The target was large ribosomal subunit protein uL29 from Acidobacteriota.

Target sequence: MKKREEVDKLREMSDEEMREETGRLKESLFRLNFKLALGETDAVKTIRREKKTLARIQTMLNERRREQST

Starting nanobody sequence: EVQLLESGGGEVQPGGSLRLSCAASGFTISTSVMSWYRQAPGKQREWVSTISASGSTRYAESVKGRFTISRDNAKNTLYLQMSSLRAEDTAVYYCAKAELLLQILLGGPPDYWGQGTLVTVKP

Here is the predicted structure of the unmutated complex.
């Protein structure tokens, strides 16, 4: 999945949607890390992807806060 | 156990209207990302509309202005109000649930599907 496509789709999301997505990603990551600790190694790829998405969301929320400052 | 049960399909003339319903059980619809998809004969299943957990709505360009997604949280039911129906809207319509909005926006599959309900727009 291309970084530009994900960033473009994230920009369509409101701040409220991004915050909700952050919470859902954190819950998903918690469950996946638990599965990995139990030996389900096929979770590794999904964990990496979700960590990346979460980081992008945080970066975009920070950019929006800066844009609100004069 | 997550279950999705669509209803409201049927035959309608061009320009007509239908309201599809999707009764959800095993989860709370108001805290989920809910979508409608459709699959015309011989074609791939395509995205139609999504309502996010926060209540924001999105539509495929082909249905904008004609279809309205909504939900009734008290009945735990998702709706698709279809109007100005055309022959190309003929398809099996599926209710779907996903955990993440971005999953749907990037074209990924939802986590759960209903069984589908047939809508036929007669020429």
């Amino acid at each position: 999945m291309k970084k530009r496509e994900e960033v473009d789709k994230l920009r369509e999301m409101s701040d409220e949607e991004m915050r909700e997505e952050t919470g859902r990603l954190k819950e998903s990551l918690f469950r996946l890390n638990f599965k990995l600790a139990l030996g389900e190694t096929d979770a590794v790829k999904t964990i990496r992807r979700e960590k990346k998405t979460l980081a992008r969301i945080q970066t975009m929320l920070n950019e929006r806060r800066r844009e609100q400052s004069t | 156990e997550v279950q999705l049960l669509e209803s409201g399909g049927g035959e309608v003339q061009p320009g007509g209207s239908l309201r599809l319903s999707c009764a959800a059980s095993g989860f709370t619809i108001s805290t989920s990302v809910m979508s409608w998809y459709r699959q015309a004969p011989g074609k791939q299943r395509e995205w139609v509309s999504t309502i996010s957990a926060s209540g924001s709505t999105r539509y495929a360009e082909s249905v904008k202005g004609r279809f309205t997604i909504s939900r009734d949280n008290a009945k735990n039911t998702l709706y698709l109000q279809m109007s100005s129906l055309r022959a190309e809207d003929t398809a099996v319509y599926y209710c779907a649930k996903a955990e993440l909005l971005l999953q749907i926006l990037l074209g990924g599959p939802p986590d759960y599907w209903g069984q589908g309900t047939l809508v036929t727009v007669k020429p």

Every structure and every change in binding described here was computed rather than measured.

## Design 1: Thr31Phe

The binder's Thr31, in CDR1, hydrogen-bonded through its backbone to the target's Arg24. Phenylalanine was predicted to be tolerated without advantage, so the starting nanobody remained the incumbent, the best design so far. The bond persisted, probably because it did not rely on the side chain.

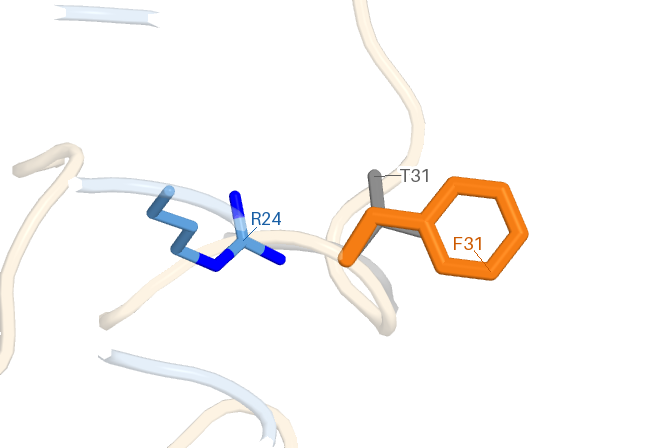
Thr31Phe beside target Arg24, with the old side chain gray, the new one orange and the target blue. In every panel, a dashed line is a polar contact in that particular model; some don't hold up in repeat predictions, and the text doesn't count them.

## Design 2: Ser56Asn and Leu105Tyr

The binder's Ser56, in CDR2, hydrogen-bonded to target Glu17, while its Leu105, in CDR3, lay against target Lys9 and Met13. Changing both gave a poorer predicted binder, which could not be placed reliably on the target. Either larger side chain might have disturbed the fit.

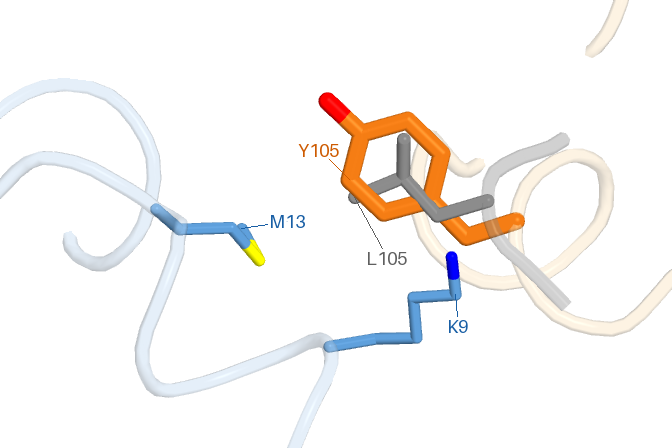
Leu105Tyr with target Lys9 and Met13.

## Design 3: Ala53Lys

Lysine replaced CDR2's Ala53, which rested against target Glu20. The change was predicted to be severely damaging, and no dependable binding arrangement emerged. Although lysine complements glutamate in charge, the position may have lacked room for a long side chain.

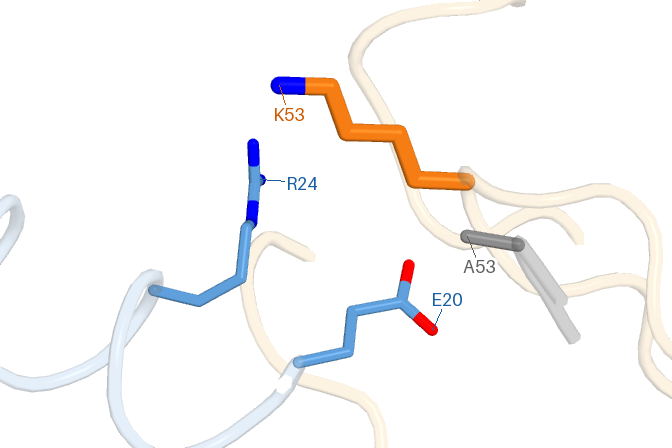
Ala53Lys with target Glu20 and Arg24.

## Design 4: Ser52Thr and Leu102Ile

In CDR2, Ser52 grazed target Glu17. In CDR3, Leu102 contacted target Glu6 and Leu10 and hydrogen-bonded through its backbone to Glu21. With both changes the modelled interface improved, and this design became the incumbent.

Ile102 kept those contacts and added target Lys9, while Thr52 only brushed target Glu17 and Glu20. The binder's Glu99 gained hydrogen bonds to target Arg24 and Ser28 and escaped the like charge of Glu27, although its Thr31 lost the bond to Arg24. Branching nearer the backbone may have reseated the loops, but neither change could be credited alone.

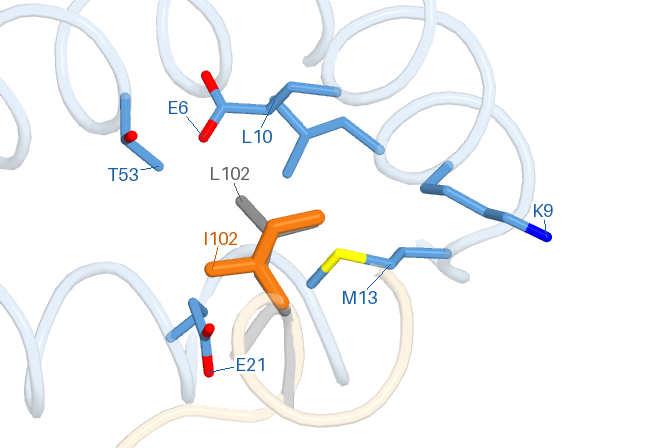
Leu102Ile with target Glu6, Lys9, Leu10 and Glu21.

## Design 5: Ser54Ile

The incumbent's Ser54, in CDR2, hydrogen-bonded through its backbone to target Glu20. Isoleucine was predicted to be advantageous and was carried forward. It lay against target Glu16, Glu17 and Glu20, suggesting that the methylene groups of glutamates offered a useful nonpolar surface despite their charged tips. Elsewhere, the binder's Thr31 regained its bond to target Arg24, and its Glu99 lost the bond to Ser28.

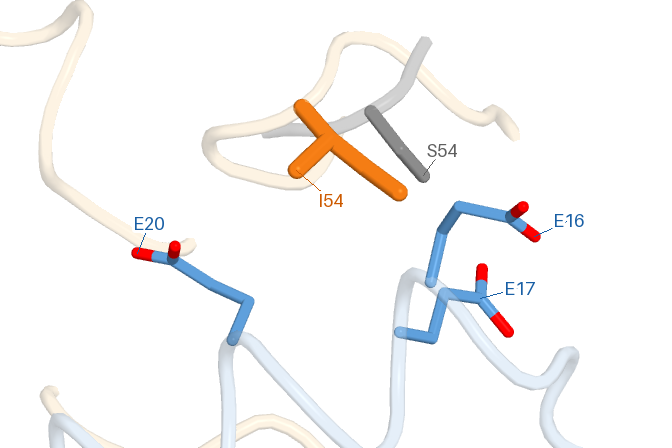
Ser54Ile with target Glu16, Glu17 and Glu20.

## Design 6: Ile102Leu and Leu105Asp

The binder's Ile102 sat against target Glu6, Lys9 and Leu10, and its Leu105 against Lys9 and Met13. When both were changed, the modelled interface deteriorated sharply. Leu102 kept only target Leu10 and the backbone bond to Glu21, while Asp105 touched target Lys9 without forming a salt bridge. Lost nonpolar packing, including that over Met13, was a likely cause.

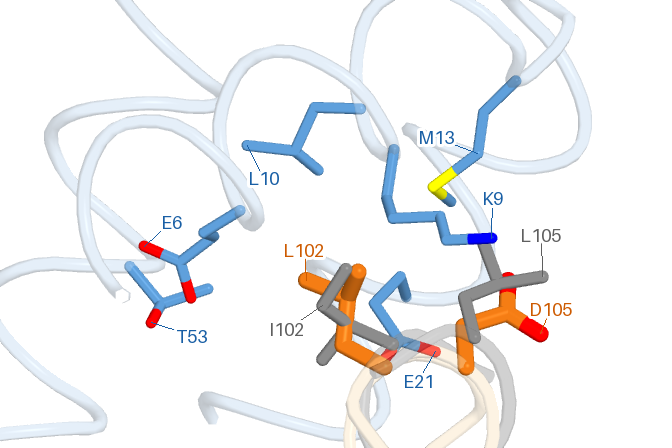
Ile102Leu and Leu105Asp with target Glu6, Lys9, Leu10 and Met13.

## Design 7: Leu100His

CDR3's Leu100 nestled among target Glu21, Arg24, Leu25 and Glu50. Histidine here made a much poorer predicted binder. It hydrogen-bonded to Glu50 but lost Glu21, and the binder's Ile102 and Leu106 shed contacts with the target's N-terminal helix. The polar bond apparently could not repay the disturbed packing.

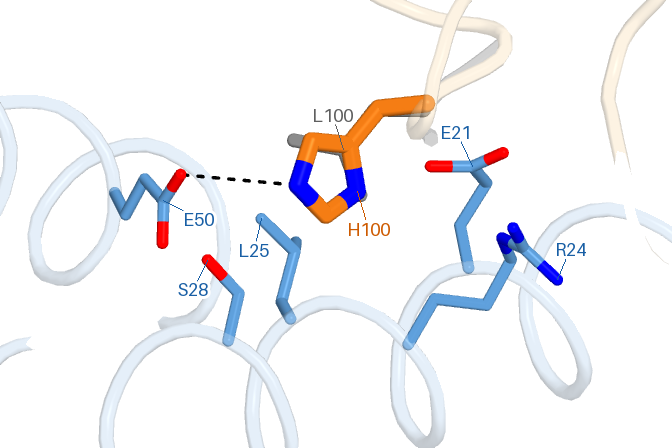
Leu100His with target Glu21, Arg24, Leu25 and Glu50.

## Design 8: Glu99Asp and Ile102Leu

In CDR3, Glu99 formed a salt bridge with target Arg31, and Ile102 touched target Glu6, Lys9 and Leu10. The paired changes were predicted to be damaging. Asp99 preserved the bridge and bonded through its backbone to target Arg24, whereas Leu102 lost Lys9. This was consistent with a preference for isoleucine at 102, though the shorter acid might also have contributed.

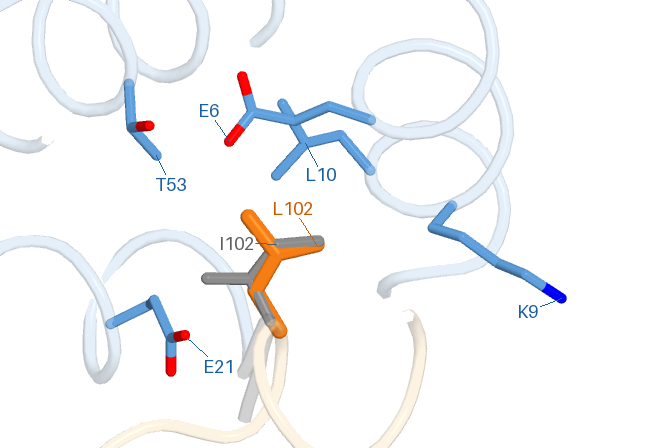
Ile102Leu with target Glu6, Lys9, Leu10 and Glu21.

## Design 9: Ile54Tyr and Arg58Tyr

Tyrosines replaced two CDR2 residues: Ile54, which covered target Glu16, Glu17 and Glu20, and Arg58, which formed a salt bridge with Glu17. The result was a far poorer predicted binder whose position on the target was uncertain. Lost positive charge, added aromatic bulk or both could have been responsible.

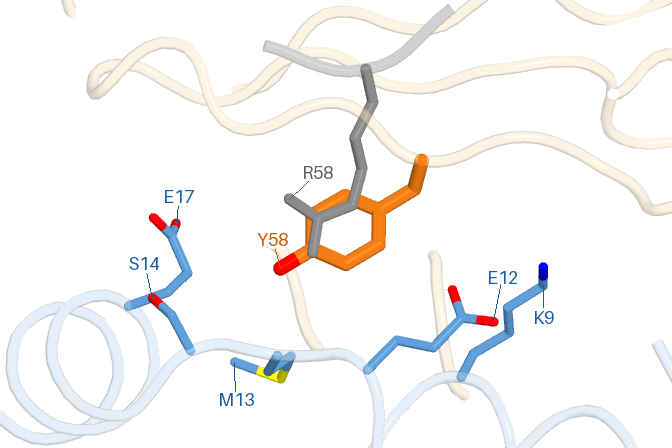
Arg58Tyr with target Glu12, Met13 and Glu17.

## Design 10: Leu100Phe

Phenylalanine took the place of the binder's Leu100 among target Glu21, Arg24, Leu25 and Glu50. Predicted binding was essentially unchanged, and leucine stayed. The ring reached the same partners. Set beside histidine, this suggested that nonpolar character mattered more here than exact shape.

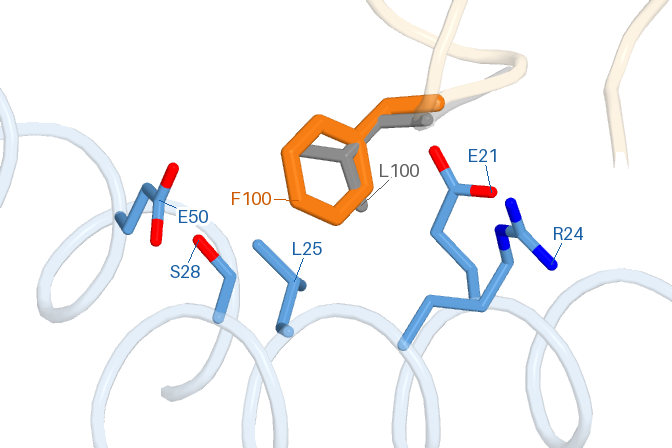
Leu100Phe with target Glu21, Arg24, Leu25 and Glu50.

## Design 11: Ser32Arg

CDR1's Ser32 made only glancing contact with target Arg24. Arginine was predicted to be tolerated, but was not adopted. It brought a like charge near Arg24, and the binder's Glu99 again approached target Glu27. These contacts did not explain why the change cost so little.

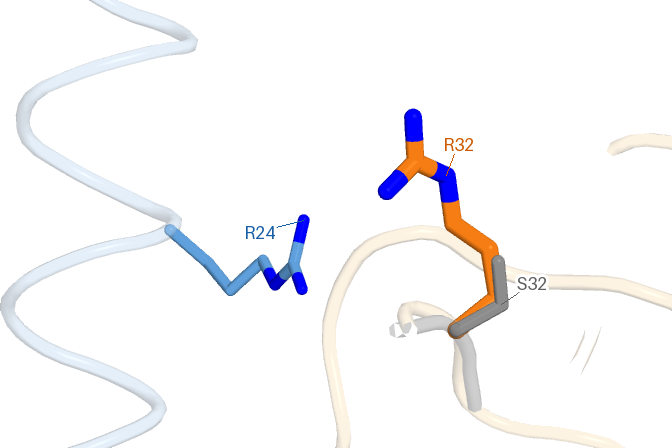
Ser32Arg with target Arg24.

## Design 12: Ser56Tyr and Leu106Ala

The binder's Ser56 hydrogen-bonded to target Glu17, and its Leu106, in CDR3, lay along target Glu5, Glu6 and Lys9. The modelled interface deteriorated with these changes. Tyr56 leaned on Glu17 without the hydrogen bond, and Ala106 merely skimmed target Met1 and Lys9. Either the missing bond or the smaller nonpolar surface could have accounted for the decline.

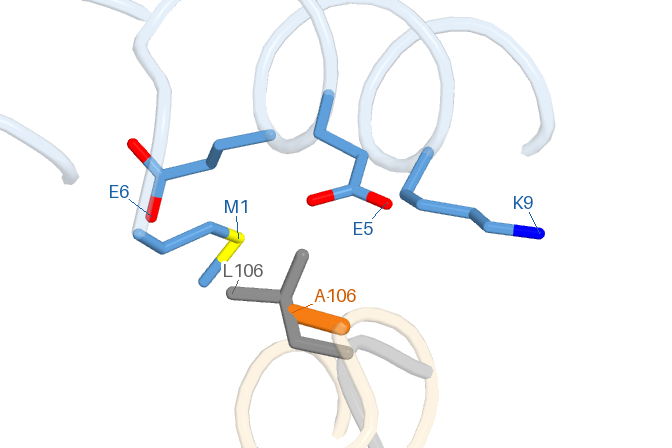
Leu106Ala with target Met1, Glu5, Glu6 and Lys9.

## Design 13: Ile54Arg and Arg58Lys

The binder's Ile54 spanned target Glu16, Glu17 and Glu20, and its Arg58 paired with Glu17. Together the changes were predicted to be tolerated, leaving the incumbent in place.

Lys58 kept the salt bridge and bonded to the backbone of target Glu12. Arg54 contacted target Glu20, which hydrogen-bonded to its backbone and to the binder's Thr52. Meanwhile, the binder's Ile102 exchanged its packing partners for target Glu21 and Thr53. Gains and losses may have cancelled.

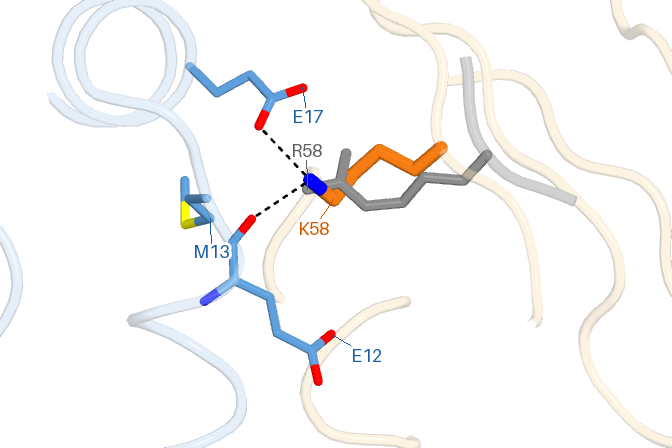
Arg58Lys with target Glu12, Met13 and Glu17.

## Design 14: Ile29Phe

CDR1's Ile29 had no persistent contact with the target. Phenylalanine gave a better predicted binder, which became the incumbent. Phe29 made no lasting contact either, and the binder's Thr31 lost its bond to target Arg24. The contacts did not explain the gain, though an effect on loop shape was conceivable.

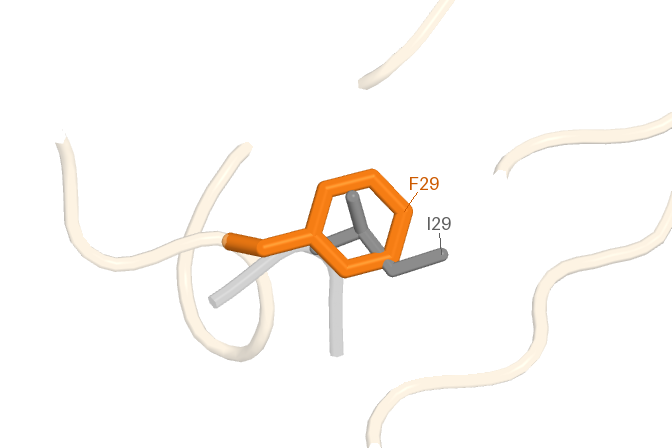
Ile29Phe, with no target residue near enough to be drawn.

## Design 15: Thr52Asn and Leu105Asp

The binder's Thr52 lightly touched target Glu17, while its Leu105 covered target Lys9 and Met13. This combination was predicted to be highly damaging, and its placement on the target was unreliable. Both designs containing Asp105 had fared badly, suggesting that a carboxylate was ill suited beside Met13, although that change was never tested alone.

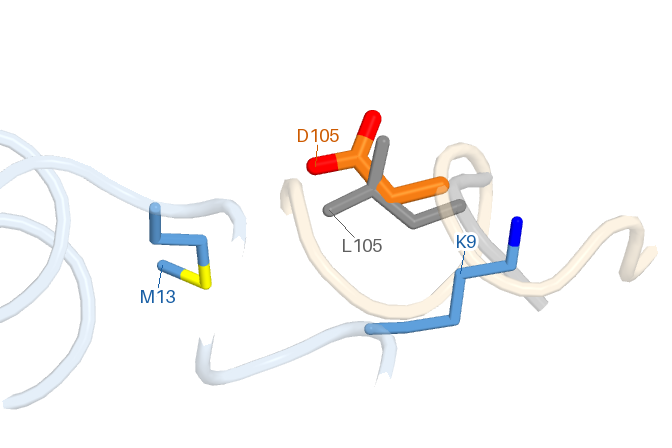
Leu105Asp with target Lys9 and Met13, the variant superimposed on the earlier design's pose.

## Design 16: Arg58Glu

The binder's Arg58 bonded to the backbone of target Glu12 and formed a salt bridge with Glu17. On reversal of its charge, the modelled interface deteriorated. Glu58 held no stable contact, probably because the acidic surface repelled it. New contacts from the binder's Thr31 and Val33 to target Arg24 apparently did not compensate.

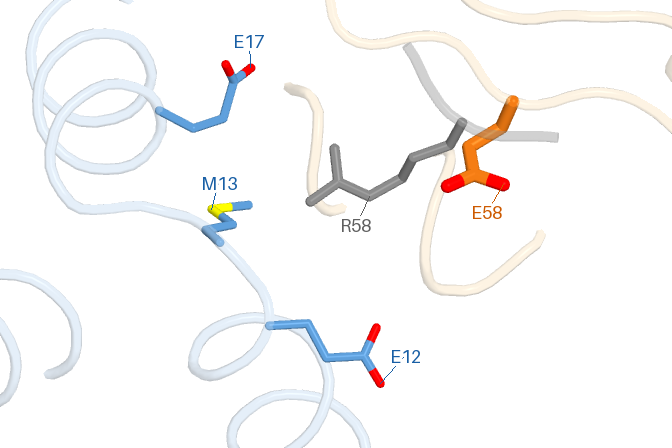
Arg58Glu with target Glu12, Met13 and Glu17.

## The final design

Design 14 was the best overall. Carrying Ile29Phe, Ser52Thr, Ser54Ile and Leu102Ile, it was a far better predicted binder than the starting nanobody, with a confidently modelled interface.

Final sequence: EVQLLESGGGEVQPGGSLRLSCAASGFTFSTSVMSWYRQAPGKQREWVSTITAIGSTRYAESVKGRFTISRDNAKNTLYLQMSSLRAEDTAVYYCAKAELLIQILLGGPPDYWGQGTLVTVKP

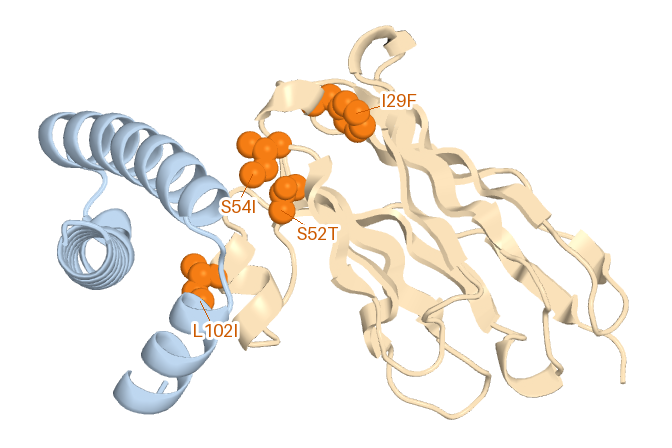
The final complex, with the target pale blue, the binder pale orange and side chains that differ from the start as orange spheres.

The predictions favored a nonpolar CDR3 laid across the target's helices. The binder's Leu100, Leu101, Ile102, Leu105 and Leu106 covered target Leu10, Met13, Leu25 and their charged neighbors, supported by backbone bonds from positions 101 and 102 to target Glu21 and a salt bridge from Glu99 to target Arg31. Position 100 accepted leucine or phenylalanine.

Facing the target's glutamates, the favored CDR2 had a small residue at 53, isoleucine at 54, a hydrogen-bonding serine at 56 and a positive charge at 58. In CDR1, phenylalanine at 29 appeared to help indirectly.

The predictions argued against lysine at 53, glutamate at 58 and histidine at 100. Less certainly, because the evidence came from paired changes, they also disfavored tyrosine at 54 or 58, larger residues at 56, aspartate or tyrosine at 105, and alanine at 106.